# Minibinder changes against a putative metal-binding protein from Actinomycetes

This site asks a binder to handle charge and exposed backbone together. The target presents several arginines and a lysine, mixed with an aspartate, small hydrophobic patches and a loop rich in glycine and cysteine. The binder is a 69-residue miniprotein.

Target sequence: MPLLVCQTCPRYDPVHTGSFGRGLDAALVAHPDVRVRRVQCLGGCPDDGVVAVDGIGKARVRFTGLSPDDADAIVVAARAHSGSVSGAPDDWEIPSALTDRLSAVTYKRPPA

Starting binder: SFRRLLRRVRRLRRRYEDEGPFHNFRLRTESGIVIVEIDFEDEDVTIFPEKHPGDQINMTFAELERLAQ

Computed backbone of the complex, before any changes:
């Protein structure tokens, strides 16, 4: 934890810009144990709807192409990532709904 | 340049308590748009092309200071 939620997706749709983050934020109200951080663009365009599961000293794992309808799977991912030691994709179970949407992993450098 | 990035990190550190520990923005470069992620909890920076997030660099603030010299 936290769950990083892009607030500008879909960035290149001027009618619906920001709708992903607003919709997901509304769906996440039911899950107050998931700490949400609203952030700017996380990359991955044009596959709009981007979140990352993150944690201090843990790999930051990014998923693209999501919609607010994916909120339950996203919550499961955030909880599983938070419970893992490393955050790396092989250290926790990615929900099957998200496995094809993993876009990138940031493996953080150990403290000097 | 790494000096400009380090100046941004130092400026944001002064505002960290008011604006939270995570800051990200888009930076236009000659090769395209890159995403910069500054994390004051892990004290690192991650940089990658907007369209190719797997092509990333992660560095600690200490590594950034060395590169900016």
């Amino acid at each position: 934890m936290p769950l990083l939620v892009c607030q500008t997706c879909p960035r290149y749709d001027p009618v619906h810009t920001g709708s992903f983050g607003r919709g997901l934020d509304a769906a996440l109200v039911a899950h107050p144990d998931v700490r949400v951080r609203r952030v700017q663009c996380l990359g991955g365009c044009p596959d709009d709807g981007v979140v990352a599961v993150d944690g201090i000293g843990k790999a930051r794992v990014r998923f693209t192409g999501l919609s607010p309808d994916d909120a339950d799977a996203i919550v499961v991912a955030a909880r599983a990532h938070s419970g893992s030691v490393s955050g790396a994709p092989d250290d926790w179970e990615i929900p099957s709904a998200l496995t094809d949407r993993l876009s990138a992993v940031t493996y953080k450098r150990p403290p000097a | 340049s790494f000096r400009r990035l380090l100046r941004r990190v130092r400026r944001l550190r002064r505002r960290y308590e008011d604006e939270g520990p995570f800051h990200n923005f888009r930076l236009r470069t000659e090769s395209g748009i890159v995403i910069v992620e500054i994390d004051f909890e892990d004290e690192d920076v991650t940089i990658f092309p907007e369209k190719h997030p797997g092509d990333q660099i992660n560095m600690t603030f200490a590594e950034l200071e060395r590169l900016a010299q």

All structures here are models, and each gain, loss or tie in binding is computed rather than measured. Every mutant is compared with the parent, meaning the best design up to that point. Changes always refer to binder residues.

## R26Y + D42W

Binder R26 hydrogen-bonds to target Y12 and lies against C41 and the like-charged R11. Binder D42, near target D54 and I56, forms a salt bridge with K108 and a hydrogen bond to the G57 backbone. The double change is predicted to impair binding severely.

Y26 hydrogen-bonds to target R11 instead of Y12, while W42 rests on target P2, D54, G55 and I56. The added hydrophobic contact may not repay the lost polar bonds, though either change could be responsible.

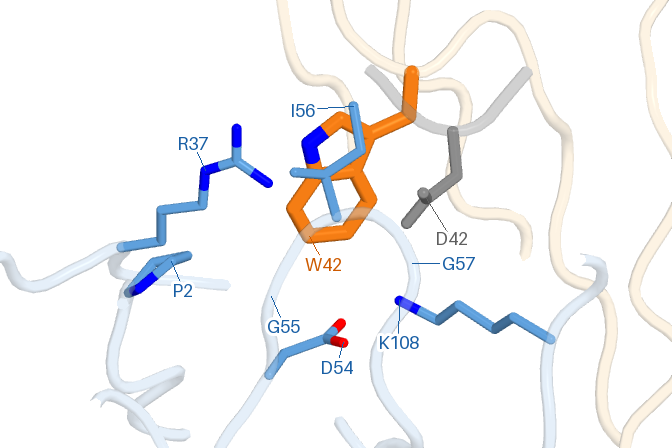
D42W near target D54, I56, G57 and K108, with the old side chain gray, the new one orange and target residues blue. The close-ups each come from a single predicted structure, whose polar contacts are dashed; the text counts only contacts that most of the models share.

## Q56K + N58H

Binder Q56 hydrogen-bonds to target T106 and the V105 backbone. Binder N58 touches target T106 and R109 and bonds to the latter's backbone. Predicted affinity is far lower.

The mutant cannot be placed reliably on the target. Both neutral amides are gone, and lysine and histidine may fit this stretch of backbone poorly.

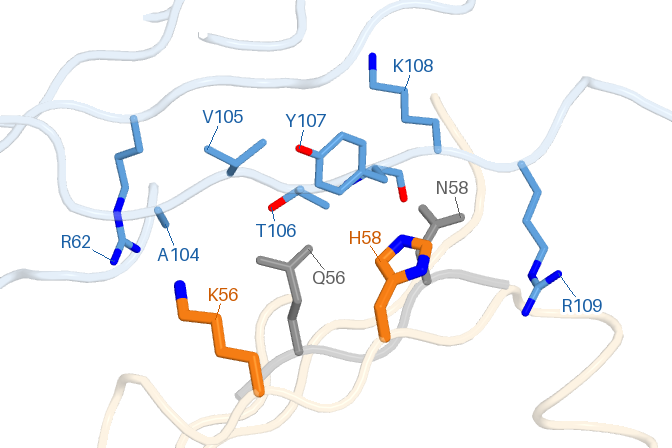
Q56K + N58H beside the target segment from A104 to R109.

## I33L + Q56D

Binder I33 only grazes target Y12, whereas Q56 bonds to target V105 and T106. This pair underperforms by a wide margin in silico.

No dependable complex emerges. Aspartate cannot donate a side-chain hydrogen bond as glutamine can, which may matter, but a contribution from I33L cannot be excluded.

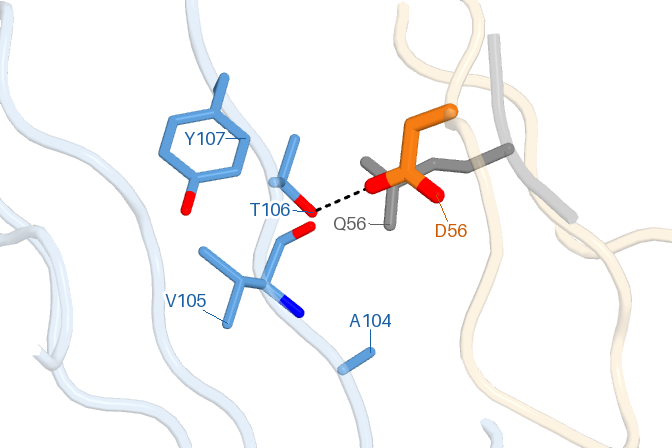
Q56D beside target A104, V105, T106 and Y107.

## E41D + Q56N

Both side chains shorten by one carbon: binder E41, which leans on target I56, and Q56, the partner of target V105 and T106. The mutant is superior by the score and becomes the parent.

D41 and N56 keep those interactions. Binder P53 now reaches target G44, and binder N58 reaches target K108. Shorter side chains may allow a closer fit with less flexibility to lose on binding.

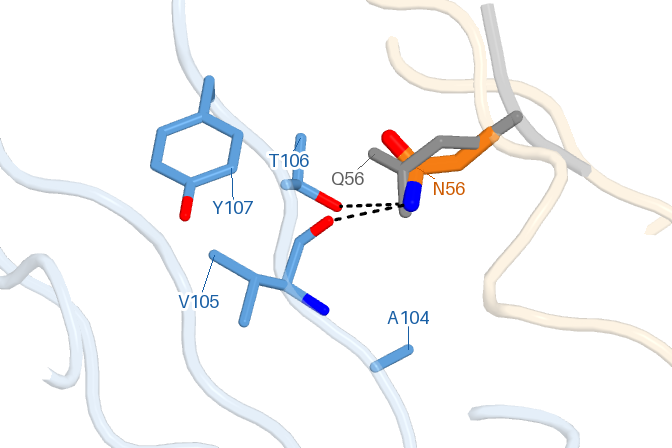
Q56N beside target A104, V105, T106 and Y107.

## D41E

Binder D41, in contact with target I56, returns to glutamate while N56 stays. Predicted affinity is lower.

E41 keeps I56 and adds a salt bridge to target R37, but binder R26 loses touch with target C41. The contacts do not clearly explain the result. It does isolate a preference for aspartate here, and shows that an extra salt bridge need not help.

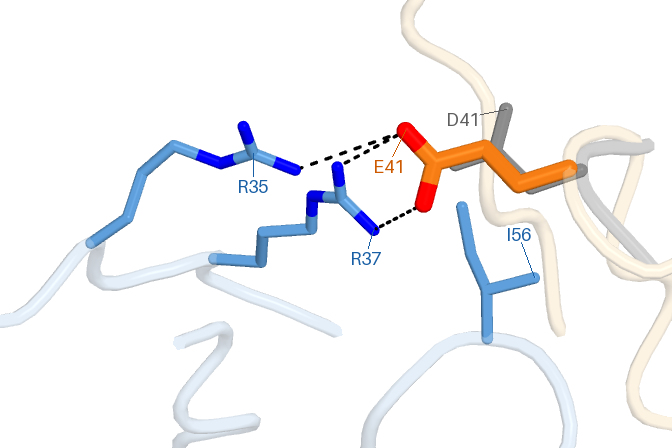
D41E near target R35, R37 and I56.

## D39K + T60D

Binder D39 pairs with target R60, despite sitting close to target D54. Binder T60 makes only marginal contact with target R109. The mutant is markedly inferior by the score.

Its position on the target is uncertain. Lysine at 39 would replace attraction to target R60 with repulsion, a plausible cause, although T60D is not tested alone.

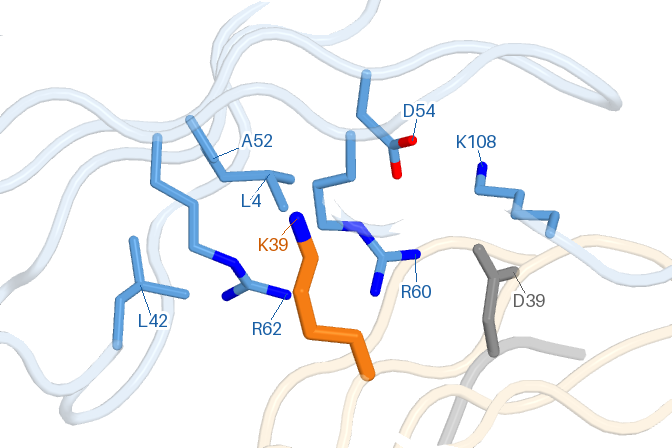
D39K, laid onto the parent's pose, near target D54, R60, R62 and K108.

## F22V + D42E

Binder F22 covers target L4, R37, V39 and R60, and D42 engages target I56, G57 and K108. Together the changes are predicted to impair binding.

E42 retains those partners, but V22 reaches only target L4 and V39. Losing the ring's contact with the arginines is a likely cost. The longer acid could also disturb its loop, since binder D41 leaves target I56.

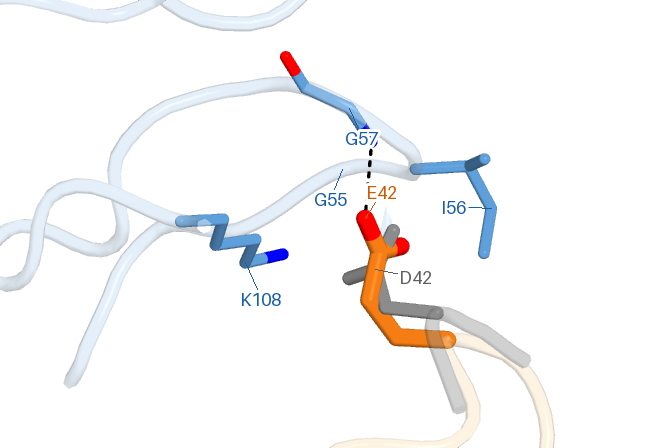
D42E near target G55, I56, G57 and K108.

## N24T

Binder N24 hydrogen-bonds to the backbone of target Q40 and C41. Predicted affinity is essentially unchanged, and the parent is kept.

T24 holds only the bond to C41, while binder T46 gains one to target R60. The Q40 bond appears dispensable, or its loss is offset.

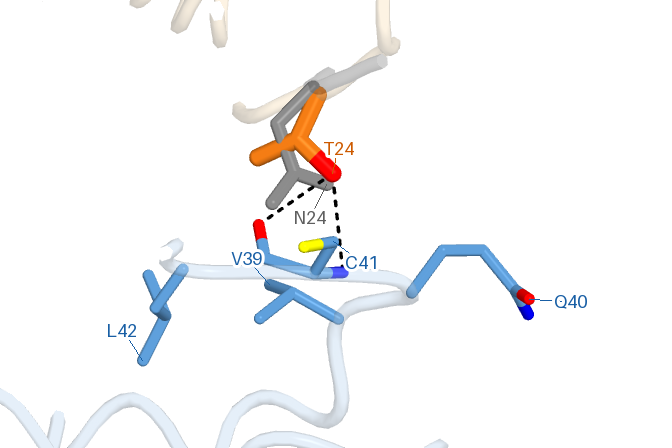
N24T beside target V39, Q40, C41 and L42.

## E50K

In the parent, binder E50 hydrogen-bonds to target Y12, touches C45 and makes a backbone-to-backbone bond with G44. The charge reversal underperforms in silico.

K50 keeps the backbone bond and lies against target C41 and C45, but the Y12 bond disappears. Binder R26 also loses contact with target R11 and C41. An acid probably suits this spot because it accepts the tyrosine's hydrogen bond and tempers nearby positive charge.

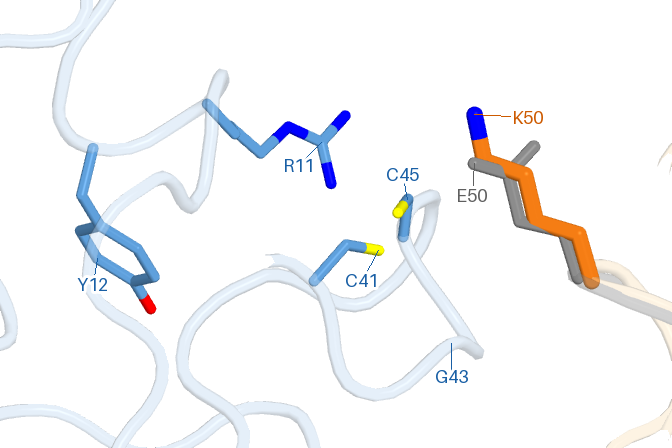
E50K near target R11, Y12, C41 and C45.

## K51Q + E63Y

Binder K51 just brushes target C45, and E63 forms a salt bridge with target R109. Predicted affinity is much lower.

Q51 remains peripheral, Y63 finds no stable partner, and binder N24 sits less closely against target Q40. The salt bridge is the most visible loss, but these contacts do not establish why the drop is so large.

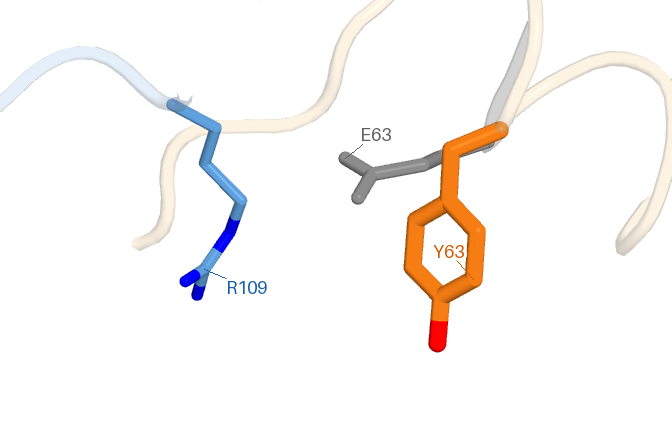
E63Y near target R109.

## P21M + T60S

Binder P21 rests against target R37, while T60 is at the fringe of target R109. The mutant is inferior by the score.

M21 hardly meets R37 and S60 has no lasting target contact, although binder D39 gains a salt bridge to target K108. Proline may help by stiffening the loop before F22, but the two changes cannot be separated.

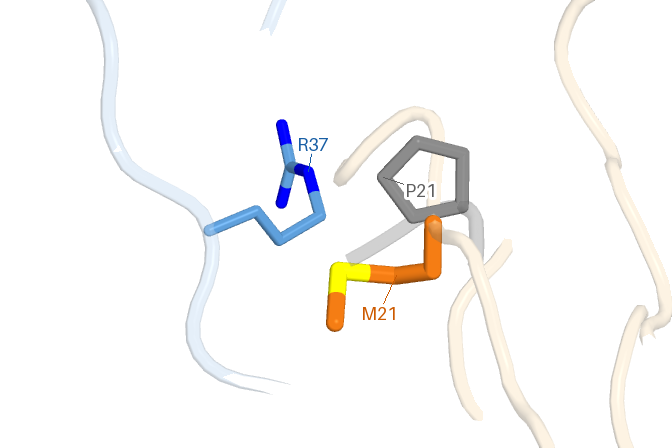
P21M near target R37.

## F48I

Binder F48 lies against target L42 and R62. Isoleucine here is predicted to impair binding.

I48 loses L42 and scarcely reaches R62. Binder E50 and P53 also lose contacts with target G44 and C45. The broad ring seems to fill space that a branched side chain cannot, supporting the neighboring loop as well.

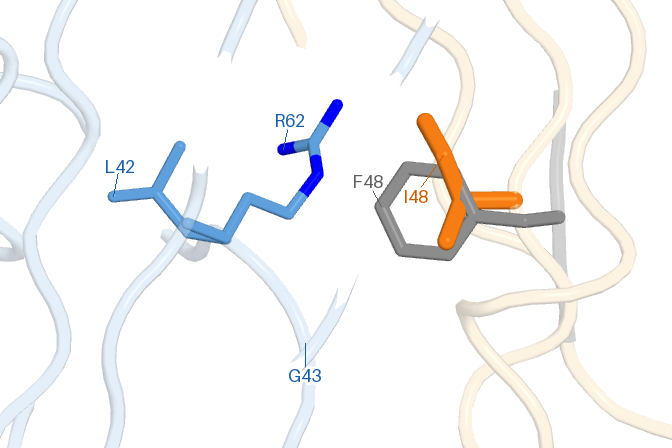
F48I near target L42, G43 and R62.

## G54K

Binder G54, with no side chain, makes little contact with target S103 and A104. The lysine mutant outperforms the parent in silico and replaces it.

K54 lies against both residues, and binder I35 gains contact with target L42. No new salt bridge appears, so the benefit probably comes from the long side chain covering unused surface.

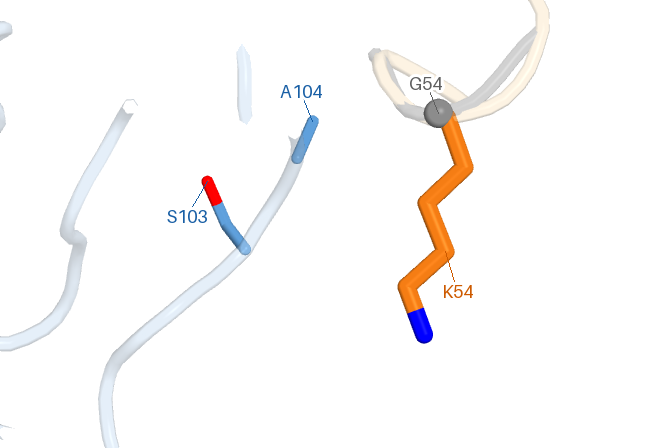
G54K beside target S103 and A104.

## E37Q + D41E

Binder E37 forms salt bridges with target R60 and R62, and D41 touches target I56. This combination is predicted to impair binding greatly.

Q37 loses the bridges and bonds to the target L42 backbone instead. E41 leaves I56 to pair with target R35 and R37. D41E is unfavorable alone in an earlier parent, but the larger drop here suggests that neutralizing position 37 adds a cost of its own.

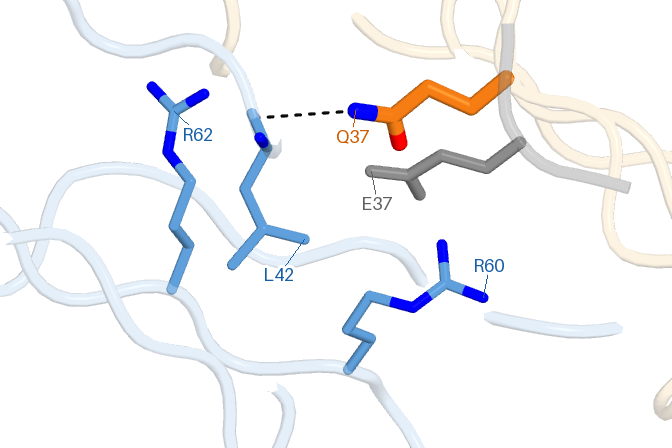
E37Q near target L42, R60 and R62.

## F48I + E63A

This mutant removes both the F48 ring, which meets target L42 and R62, and the E63 charge, which pairs with target R109. It is far inferior by the score.

The model settles on no trustworthy binding mode. F48I already underperforms alone, and E63A may compound that, although the parent now also carries K54.

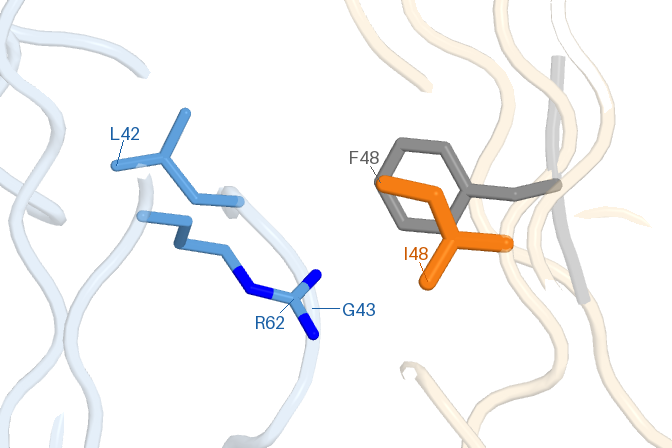
F48I beside target L42, G43 and R62.

## F48V + N56A

Binder F48 contacts target L42 and R62, and N56 hydrogen-bonds to target V105 and T106. With both side chains trimmed, predicted affinity is sharply lower.

The complex is too uncertain to assign contacts. Valine is smaller still than isoleucine, and alanine has no polar side chain, so two attachment points probably weaken at once.

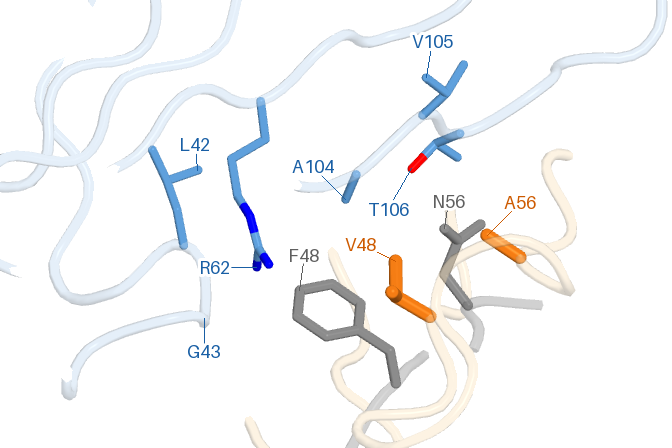
F48V + N56A near target L42, R62, V105 and T106.

## K51N + E63K

Binder K51 sits at the margin of target C45, and E63 is salt-bridged to target R109. The pair is predicted to improve binding and is carried forward.

N51 stays marginal, and K63 places a like charge near R109. Elsewhere, binder D41 gains a salt bridge to target R37 and binder T46 a hydrogen bond to target R60, while contacts with target Q40, L42 and C45 loosen. A small shift across the interface may explain the gain, but neither change can be credited alone. The bridge to R109 is evidently not essential.

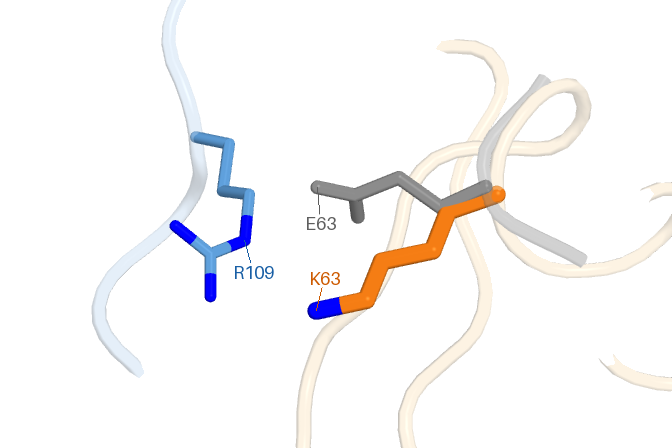
E63K near target R109.

## E37A

Binder E37 pairs with target R60 and R62. Alanine in its place underperforms drastically in silico.

No reliable bound arrangement remains. This single change, consistent with the E37Q mutant, suggests that the arginine pair needs a negatively charged partner.

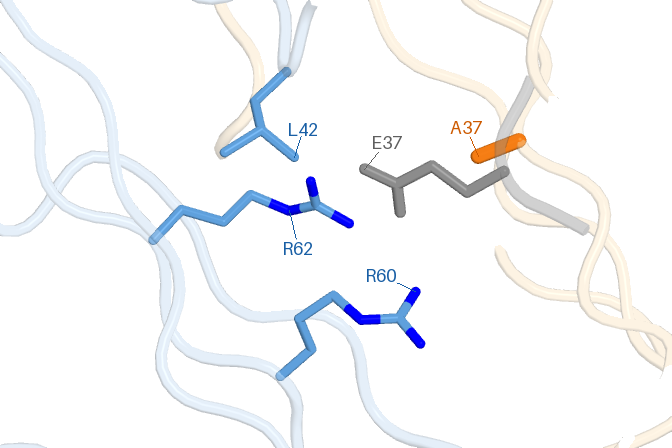
E37A, laid onto the parent's pose, near target L42, R60 and R62.

## The resulting design

The best design carries E41D + K51N + G54K + Q56N + E63K. Its predicted affinity is far higher than that of the starting binder, and its interface is modelled with confidence.

Final binder: SFRRLLRRVRRLRRRYEDEGPFHNFRLRTESGIVIVEIDFDDEDVTIFPENHPKDNINMTFAKLERLAQ

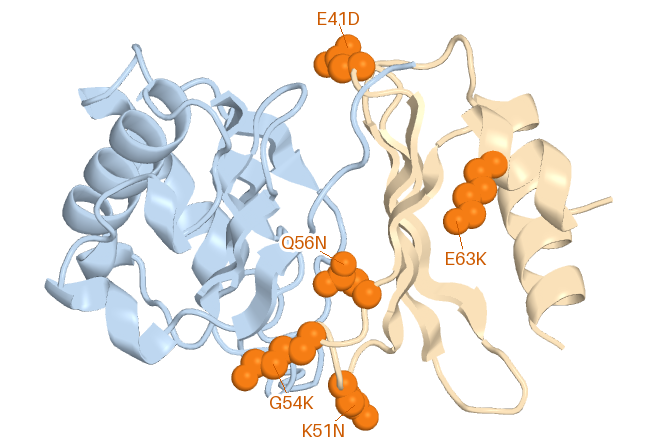
The whole final complex, with the target pale blue, the binder pale orange and side chains that differ from the start as orange spheres.

## What this target wants

The predictions favor an acid at binder position 37, facing target R60 and R62, and an aromatic ring at 48, against target L42 and R62. Single changes also support glutamate at 50 for target Y12, aspartate over glutamate at 41 beside target I56, and lysine over glycine at 54 to cover target S103 and A104. Position 24 accepts asparagine or threonine, both bonding to the target C41 backbone.

Evidence from paired changes is less certain. It favors keeping binder P21 and F22 by target R37, R26 by target Y12, D39 by target R60 and D42 by target K108. It also favors neutral amides at 56 and 58, along target V105 to R109.

The changes to avoid, by these predictions, are neutralizing or reversing the acids at 37, 39 and 50, shrinking the phenylalanines, and putting a charged residue or alanine at 56. Salt bridges at the edge are a poor guide: gaining one at 41 can accompany lower predicted affinity, and losing one at 63 can accompany higher.